The binder covered a mostly helical surface of a SKP1-like protein from flowering plants, where nonpolar side chains lay among charged residues and loops. Everything said here about structures and binding comes from computed predictions, not measurements.

Target sequence: MSSTRKITLKSSDGETFEIDEVVAMESQTIKHVIEAGCVDDAGIPLLQVTRNILAKVIEYCKKHVEATSSEEKPSEDALNAWDTEFLKVDPYTLMKLTLAANYLNIKNLYDLTCKTIADMMKNKPPEEIRETFNIVNDYTPEEEAEVRQEHYQAFQWL

Starting binder: MKFEKILEVLKEYIDSKEFERIAEKIFNIIEEEGDDLSDEEAFEIGENLLNLYQILLEEKENQ

Modelled complex:
Amino acid sequence: MSSTRKITLKSSDGETFEIDEVVAMESQTIKHVIEAGCVDDAGIPLLQVTRNILAKVIEYCKKHVEATSSEEKPSEDALNAWDTEFLKVDPYTLMKLTLAANYLNIKNLYDLTCKTIADMMKNKPPEEIRETFNIVNDYTPEEEAEVRQEHYQAFQWL
Amino acid sequence: MKFEKILEVLKEYIDSKEFERIAEKIFNIIEEEGDDLSDEEAFEIGENLLNLYQILLEEKENQ
Repeated sequence: MSSTRKITLKSSDGETFEIDEVVAMESQTIKHVIEAGCVDDAGIPLLQVTRNILAKVIEYCKKHVEATSSEEKPSEDALNAWDTEFLKVDPYTLMKLTLAANYLNIKNLYDLTCKTIADMMKNKPPEEIRETFNIVNDYTPEEEAEVRQEHYQAFQWL
Repeated sequence: MKFEKILEVLKEYIDSKEFERIAEKIFNIIEEEGDDLSDEEAFEIGENLLNLYQILLEEKENQ
């Protein structure tokens, strides 16, 4: 087996990605499948990860493999800066990345996305976060009011 | 801990063990950073997480 072996991953919505085995092994879930010899010509189906999220997960994994295997390693600060820029996305995409990292057992990405969400939630009022969601939010004003009333009733006992 | 109570309330609305674990981790991160949050600020974080969950749930249903 050469160091350039390719692994095919298939997203839940049918897009295929061919990546280096070393990149795929950043996922402990995928690593286990590869080490068990359970990879066939159809590739590894990832039934919980859509194509756009899988592309971002692969981008993260490629960067971190590059950072550990190159002769000229980036500084820890340079890699941290890259991670910060990589996660400048809306809270919806952050949560989808968190779910994907959990599903794929990519602990560094999981911890990083949880921390990013925590920082966002800690320092922003709810209306600012809802404005971020308006592009992708399908709640009508009436539906939003109903959800807010339910939340208020649920939390008032605290 | 007020976050424990908020998490307990969130578990009444969230039908995903994965999302419950994520919410718990987020609250633990905030608590470990030592912020002195008011009850209102803690409720707002809980509300934000519920809103995020509901939008993800609606997307999943519309697939």

The binder had three helices and 63 residues, so any higher residue number belongs to the target. Helix 1 lay against the target's Ala154 and Phe155, helix 2 ran from Met95 to Lys122, and helix 3 reached from Pro126 to Tyr92. All mutations were made in the binder.

## Variant 1

After Glu44→Tyr + Leu50→His + Asn51→Tyr, the binder was predicted to hold the target more loosely than the starting design did. In helix 3, Tyr44 kept the contact with the target's Pro126, and Tyr51 gained a hydrogen bond to Arg130. However, His50 only grazed His151, where leucine had rested. That lost packing may have outweighed the gain.

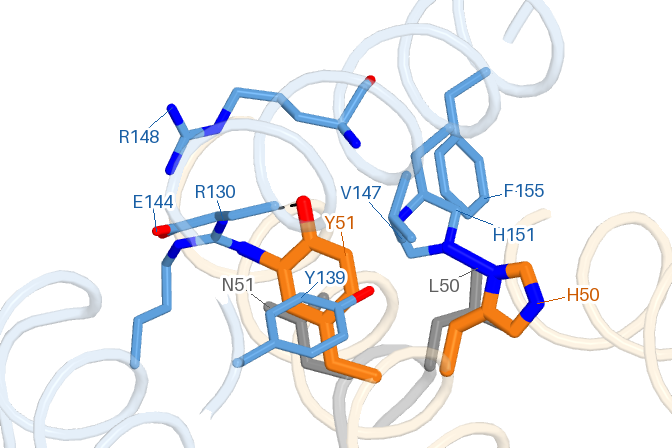
Asn51→Tyr and Leu50→His near the target's Arg130 and His151, with old side chains gray, new ones orange and target residues blue. The close-ups each come from a single predicted structure, whose polar contacts are dashed; the text counts only contacts that most of the models share.

## Variant 2

Versus the starting design, Ile6→Leu + Ile26→Gln + Glu59→Gly was predicted to bind far worse, and no reliable complex emerged. Ile6 had touched the target's Phe155, Ile26 had covered Ile117 and Ala118, and Glu59 had bonded to Tyr92 and Lys96. A polar amide on a greasy patch and the loss of Glu59's side chain were both plausible costs.

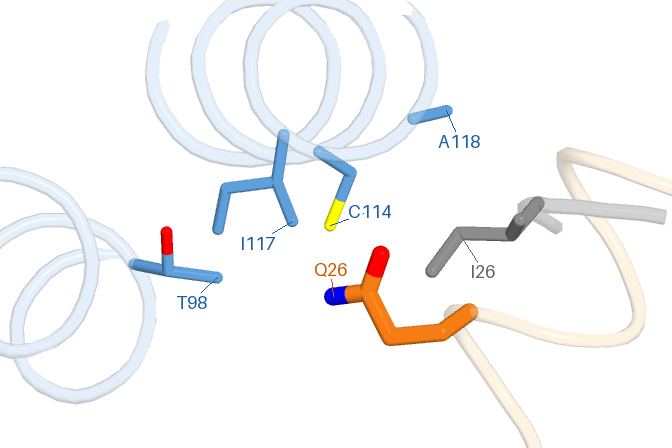
Ile26→Gln beside the target's Cys114, Ile117 and Ala118.

## Variant 3

When Asn48→Ile + Leu52→Tyr was introduced, predicted binding declined sharply, leaving the binder's placement uncertain. In helix 3, Asn48 had sat against the target's Met121, Pro126 and Ile129, and Leu52 against Met95 and Phe133. A branched side chain and a large ring may have crowded this stretch.

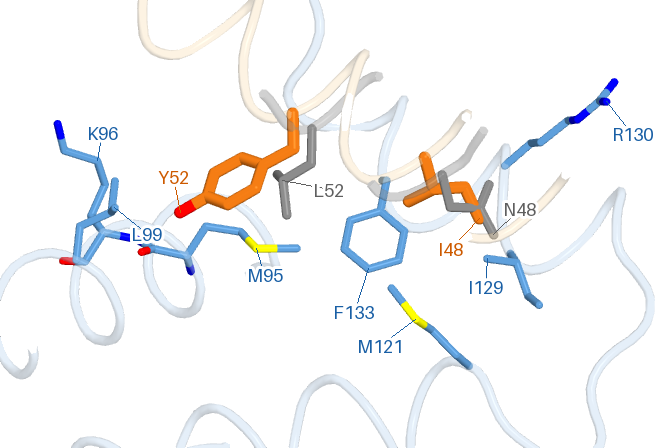
Leu52→Tyr and Asn48→Ile near the target's Met95, Met121 and Phe133.

## Variant 4

The sequence containing Leu50→Phe + Asn51→Arg + Glu59→Lys bound more loosely in the prediction. Phe50 still met the target's His151, and Arg51 reached Phe133. Lys59 found the backbone of Val136 but gave up the hydrogen bond to Tyr92 and the salt bridge to Lys96, probably a poor trade.

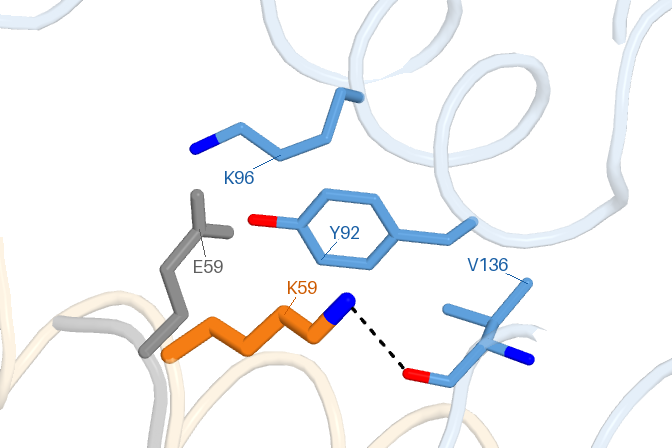
Glu59→Lys among the target's Tyr92, Lys96 and Val136.

## Variant 5

Relative to the starting design, Tyr13→Leu + Leu52→Arg greatly weakened the predicted association, with no dependable docking. Tyr13 in helix 1 had leaned on the target's Ala154. Arginine at 52 would have put a charge between the nonpolar Met95 and Phe133, which seemed the likelier problem.

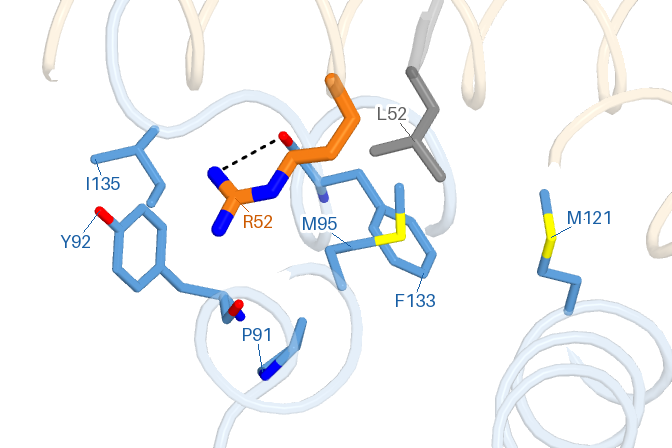
Leu52→Arg near the target's Met95, Phe133 and Ile135.

## Variant 6

After Ile29→Val + Ile55→Met, the modelled grip on the target was looser. The shorter Val29 in helix 2 lost the target's Cys114, and the binder's nearby Lys25 lost Tyr110. Met55 left Tyr92 for Phe133 and Ile135. Thinner packing along helix 2 or the departure from Tyr92 could have been responsible.

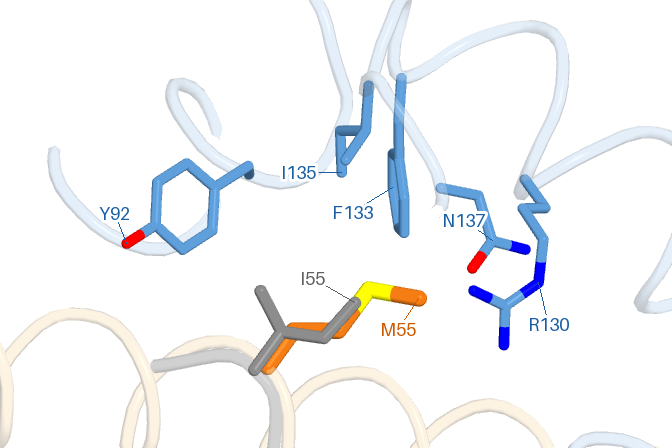
Ile55→Met near the target's Tyr92, Phe133 and Ile135.

## Variant 7

Versus the starting design, Lys5→Pro + Glu18→Lys + Leu49→Val was computed to bind far worse. Pro5 touched the target's Leu158, Lys18 hydrogen-bonded to the target's Gln48, and Val49 still met Met121. However, the binder's Glu59 lost its bonds to Tyr92 and Lys96. Proline and valine both suit helices poorly, so the binder may have shifted.

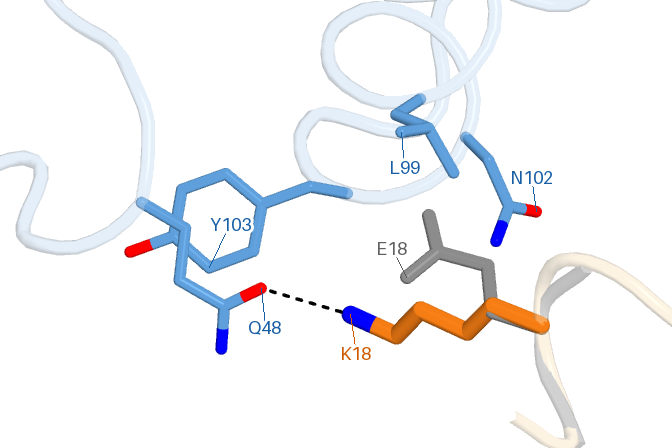
Glu18→Lys near the target's Gln48, Leu99 and Asn102.

## Variant 8

When Asp35→Phe + Gly46→Lys was introduced, expected binding fell steeply and the complex could not be modelled with confidence. Phenylalanine could not replace the salt bridge from the loop residue Asp35 to the target's Lys122. Gly46 in helix 3 had just brushed Phe155, and a lysine may not have fitted there.

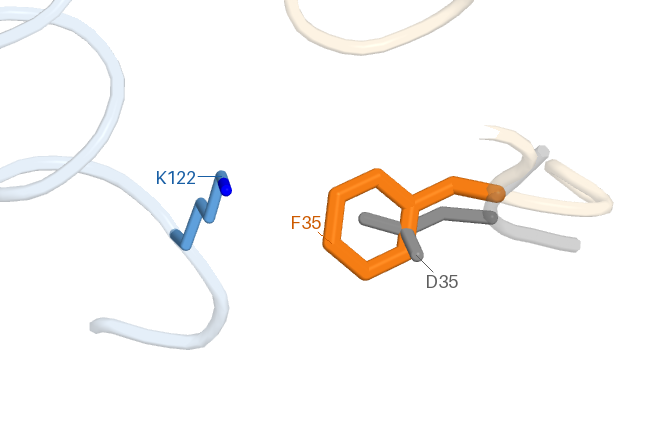
Asp35→Phe beside the target's Lys122.

## Variant 9

The sequence containing Ile22→Val + Glu41→Gln was predicted to bind far more tightly and became the best design so far. Val22 in helix 2 kept the target's Met95, Thr98 and Tyr110, while the binder's Phe19 took over Leu99. In helix 3, Glu41 had made no steady contact, but Gln41 hydrogen-bonded to the backbone of Lys124 and rested on Pro126.

The binder's Ile30 also reached Met121, although Asp35 lost its salt bridge. An amide can donate a hydrogen bond where a carboxylate cannot, which may have helped, but neither mutation was tested alone. Both were carried forward.

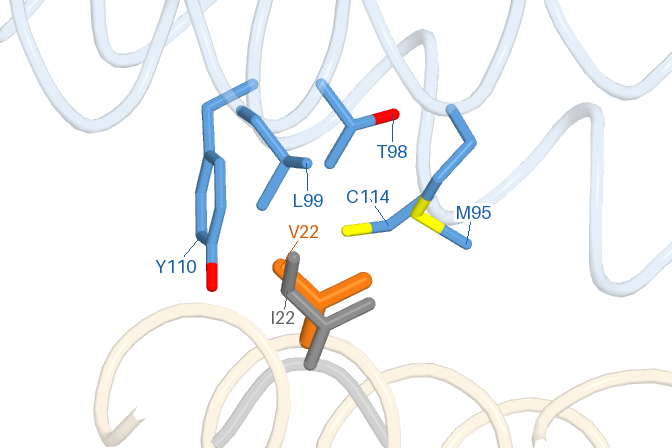
Ile22→Val among the target's Met95, Thr98, Leu99 and Tyr110.

## Variant 10

Relative to the best design so far, Phe19→Leu + Glu33→Arg greatly weakened the modelled association. In helix 2, Leu19 kept the target's Leu99 but lost Met95. Arg33 paired with Asp119, yet gave up salt bridges to Lys115 and Lys122 and brought a like charge close to Lys115. This lysine-rich edge seemed to suit an acid better.

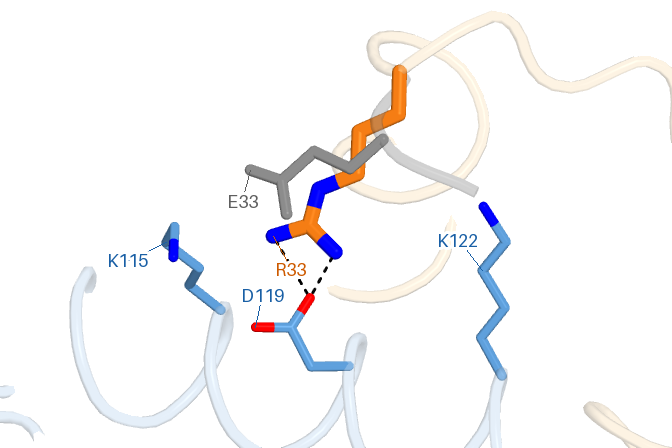
Glu33→Arg among the target's Lys115, Asp119 and Lys122.

## Variant 11

After Val22→Ile + Gln41→Glu + Asn48→Thr, the binder was predicted to hold on far more loosely than the best design so far. Ile22 regained the target's Leu99, and Thr48 touched Met121 as well as Phe133, but Glu41 lost the bond to Lys124's backbone. This fitted the value of the Val22 and Gln41 pair, though Thr48 may also have hurt.

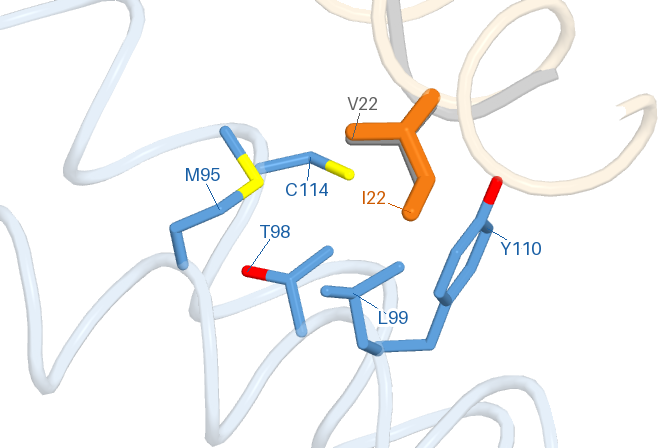
Val22→Ile near the target's Met95, Leu99 and Tyr110.

## Variant 12

Versus the best design so far, Ile29→Ser + Ile45→Phe was predicted to bind far worse, with no trustworthy arrangement of the chains. Ile29 had covered the target's Cys114, Lys115 and Ala118, and Ile45 had met Met121 and Ile129. Serine was probably too small and polar for its site, and phenylalanine perhaps too bulky.

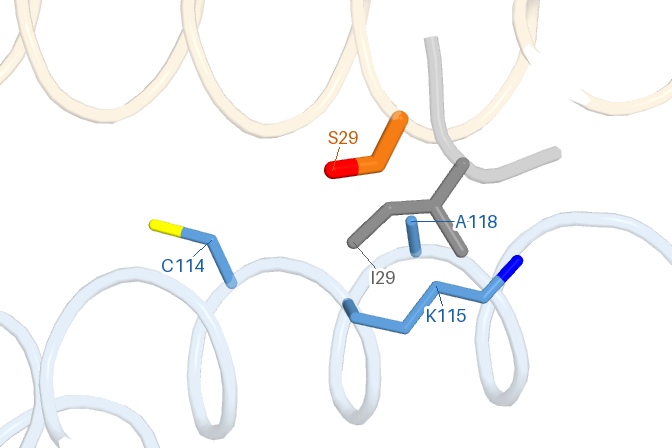
Ile29→Ser beside the target's Cys114, Lys115 and Ala118.

## Variant 13

When Lys25→Arg + Gln41→Gly + Leu50→Pro was introduced, computed binding dropped heavily and the docking became uncertain. Arginine preserved the charge that had paired Lys25 with the target's Asp111. The other mutations looked more damaging: glycine removed the side chain that had reached Lys124, and proline risked kinking helix 3 beside His151.

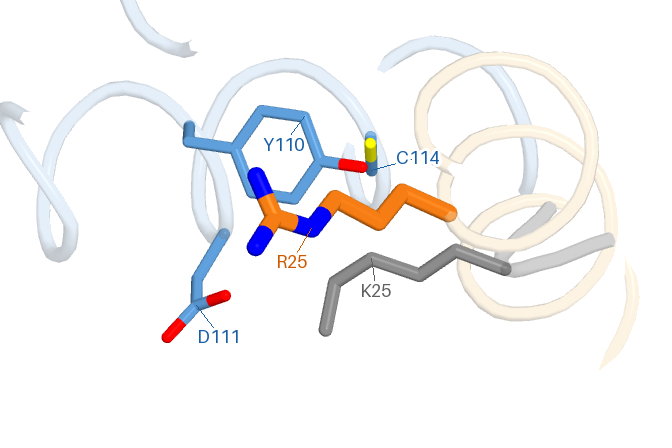
Lys25→Arg near the target's Tyr110, Asp111 and Cys114, with the variant laid onto the earlier design's pose.

## Variant 14

The sequence containing Gln41→Met + Leu56→Phe bound far more loosely in the model. Met41 lost the target's Lys124 and Pro126 and only skimmed Lys122. Further along helix 3, Phe56 left Met95 and Lys96 for Leu99, which the binder's Phe19 no longer touched. Losing the amide or rearranging this packing could each have been costly.

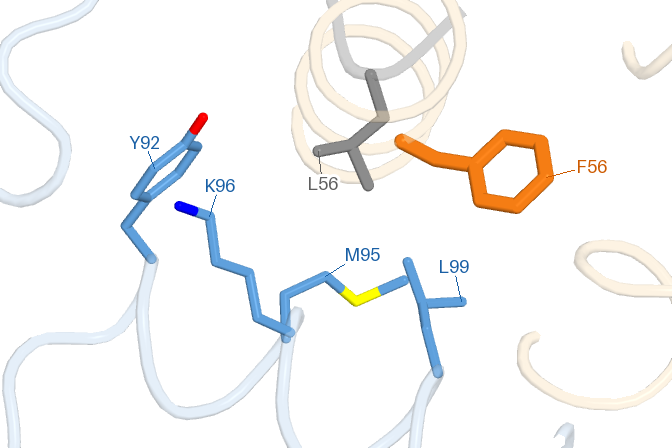
Leu56→Phe near the target's Met95, Lys96 and Leu99.

## Variant 15

Relative to the best design so far, Tyr13→Phe + Asn48→Ser + Leu52→Ile strengthened the predicted association, and all three mutations were kept. Phe13 added the target's Glu150 and His151 to its contact with Ala154. Ser48 stayed against Phe133, while Ile52 kept Met95 and Phe133 but left Pro91 and Tyr92. Dropping the tyrosine hydroxyl may have let helix 1 settle closer, and compact side chains may have eased the fit of helix 3.

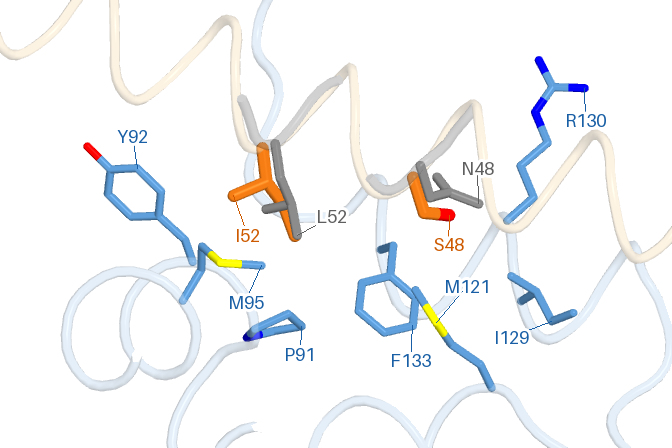
Leu52→Ile and Asn48→Ser near the target's Met95, Met121 and Phe133.

## Variant 16

After Ala42→Val + Phe43→Pro + Glu59→Asp, the predicted hold was looser than that of the best design so far. Val42 gained the target's Leu158, but Pro43 kept only Tyr152, losing the ring's contacts with Arg148, His151 and Phe155. Asp59 still hydrogen-bonded to Tyr92 but lost the salt bridge to Lys96, presumably because it was shorter.

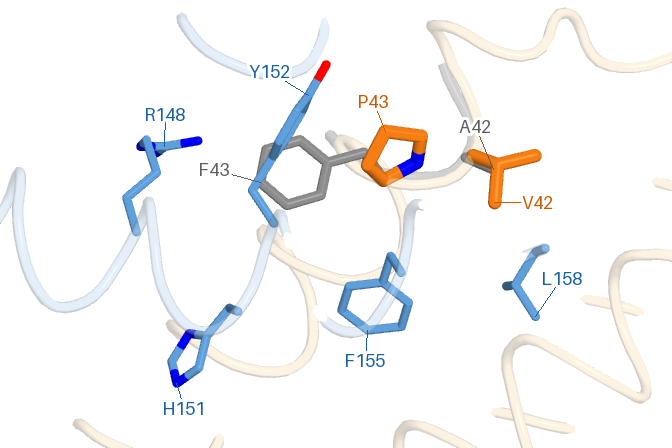
Phe43→Pro and Ala42→Val near the target's Tyr152, Phe155 and Leu158.

## Variant 17

Versus the best design so far, Ile30→Tyr + Leu49→Ala + Glu59→Thr was expected to bind far worse, and its position on the target was unresolved. Ile30 and Leu49 had both met the target's Met121, so tyrosine may have crowded that spot while alanine left a gap. Threonine also removed the charge facing Lys96.

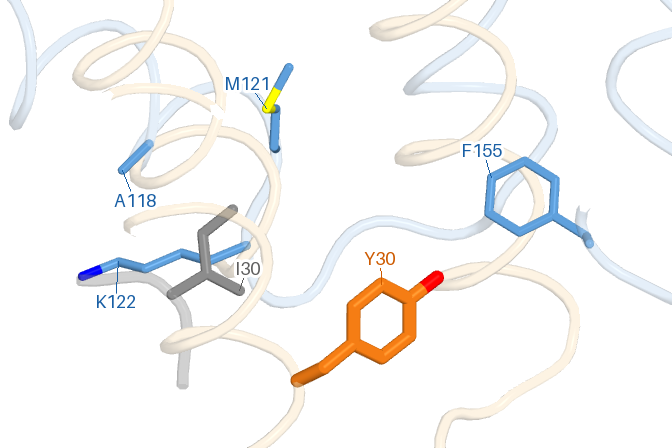
Ile30→Tyr near the target's Ala118, Met121 and Lys122, with the variant laid onto the earlier design's pose.

## Variant 18

When Glu44→Asp + Leu49→Val + Glu59→Arg was introduced, predicted binding declined greatly and no convincing complex formed. Glu44 had lain along the target's Pro126, Ile129 and Arg130 and paired with Arg148, a reach that aspartate may have lacked. Valine shortened the side chain facing Met121, and arginine would have put a positive charge near Lys96.

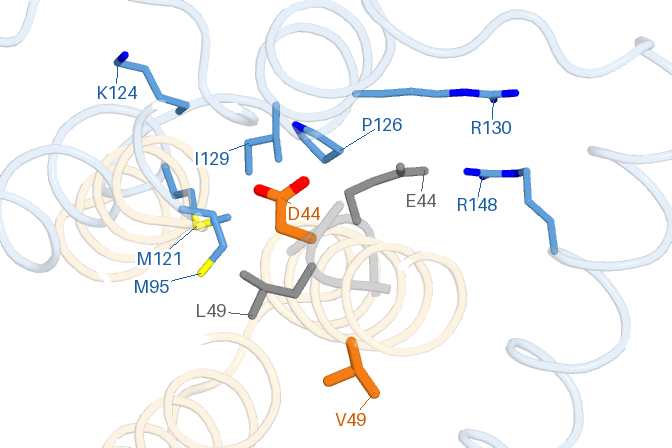
Glu44→Asp and Leu49→Val near the target's Met121, Arg130 and Arg148, with the variant laid onto the earlier design's pose.

## Variant 19

The sequence containing Glu12→Lys + Phe27→Leu + Ile55→Lys was predicted to bind more tightly than the best design so far, and all three mutations were kept. Position 12 still only brushed the target's Ala154, and position 27 still made no lasting contact. Lys55 lay along Tyr92 and Ile135, hydrogen-bonded to the backbone of Val136, and bonded to Tyr92 through its own backbone.

Elsewhere, the binder's Glu44 gained a salt bridge to Arg130. Lysine's long nonpolar stem and polar tip offered the clearest explanation, although it was not tested alone.

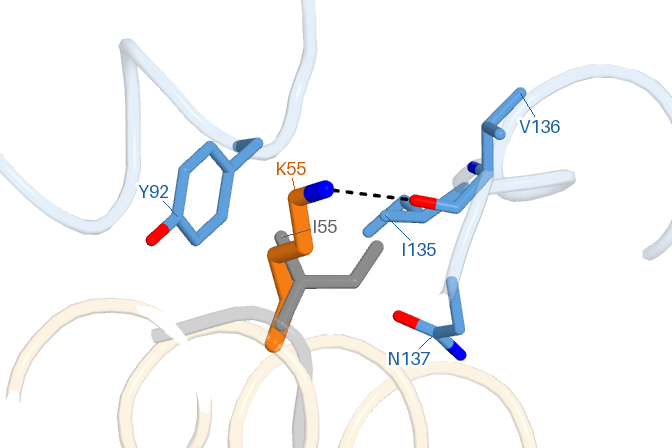
Ile55→Lys among the target's Tyr92, Ile135 and Val136.

## The resulting design

Variant 19 was the best overall, combining its mutations with those of variants 9 and 15. It was predicted to bind far better than the starting design, with a confidently modelled interface.

Final binder: MKFEKILEVLKKFIDSKEFERVAEKILNIIEEEGDDLSDEQAFEIGESLLNIYQKLLEEKENQ

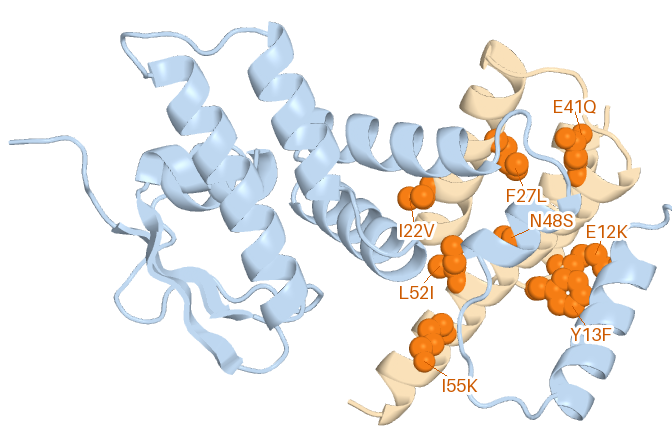
The final complex, with the target pale blue, the binder pale orange and side chains that differ from the start shown as orange spheres.

## What this target wanted

Because mutations came in groups, these preferences were inferences. The predictions favored a nonpolar core of mostly aliphatic side chains. On helix 2, the binder's Val22, Ile26, Ile29 and Ile30 covered the target from Met95 to Met121. On helix 3, Ile45 and Leu49 met Met121, Ile52 lay against Met95 and Phe133 with a small Ser48 nearby, and Leu56 reached Leu99. Aromatic rings suited the binder's position 19, against Met95, and positions 13 and 43, around His151.

Around that core, the predictions favored long polar side chains. The binder's Gln41 and Lys55 bonded to target loop backbone, and Lys25 paired with Asp111. Glutamates suited position 33 (facing Lys115 and Lys122), position 44 (Arg130 and Arg148) and position 59 (Tyr92 and Lys96).

The changes to avoid were those seen only in variants with weaker predicted binding: prolines in helices, large rings at binder positions 30, 45, 52 or 56, polar or charged residues at 26, 29 or 52, smaller side chains at 29 or 49, and the replacement of Gln41 or any of those three glutamates.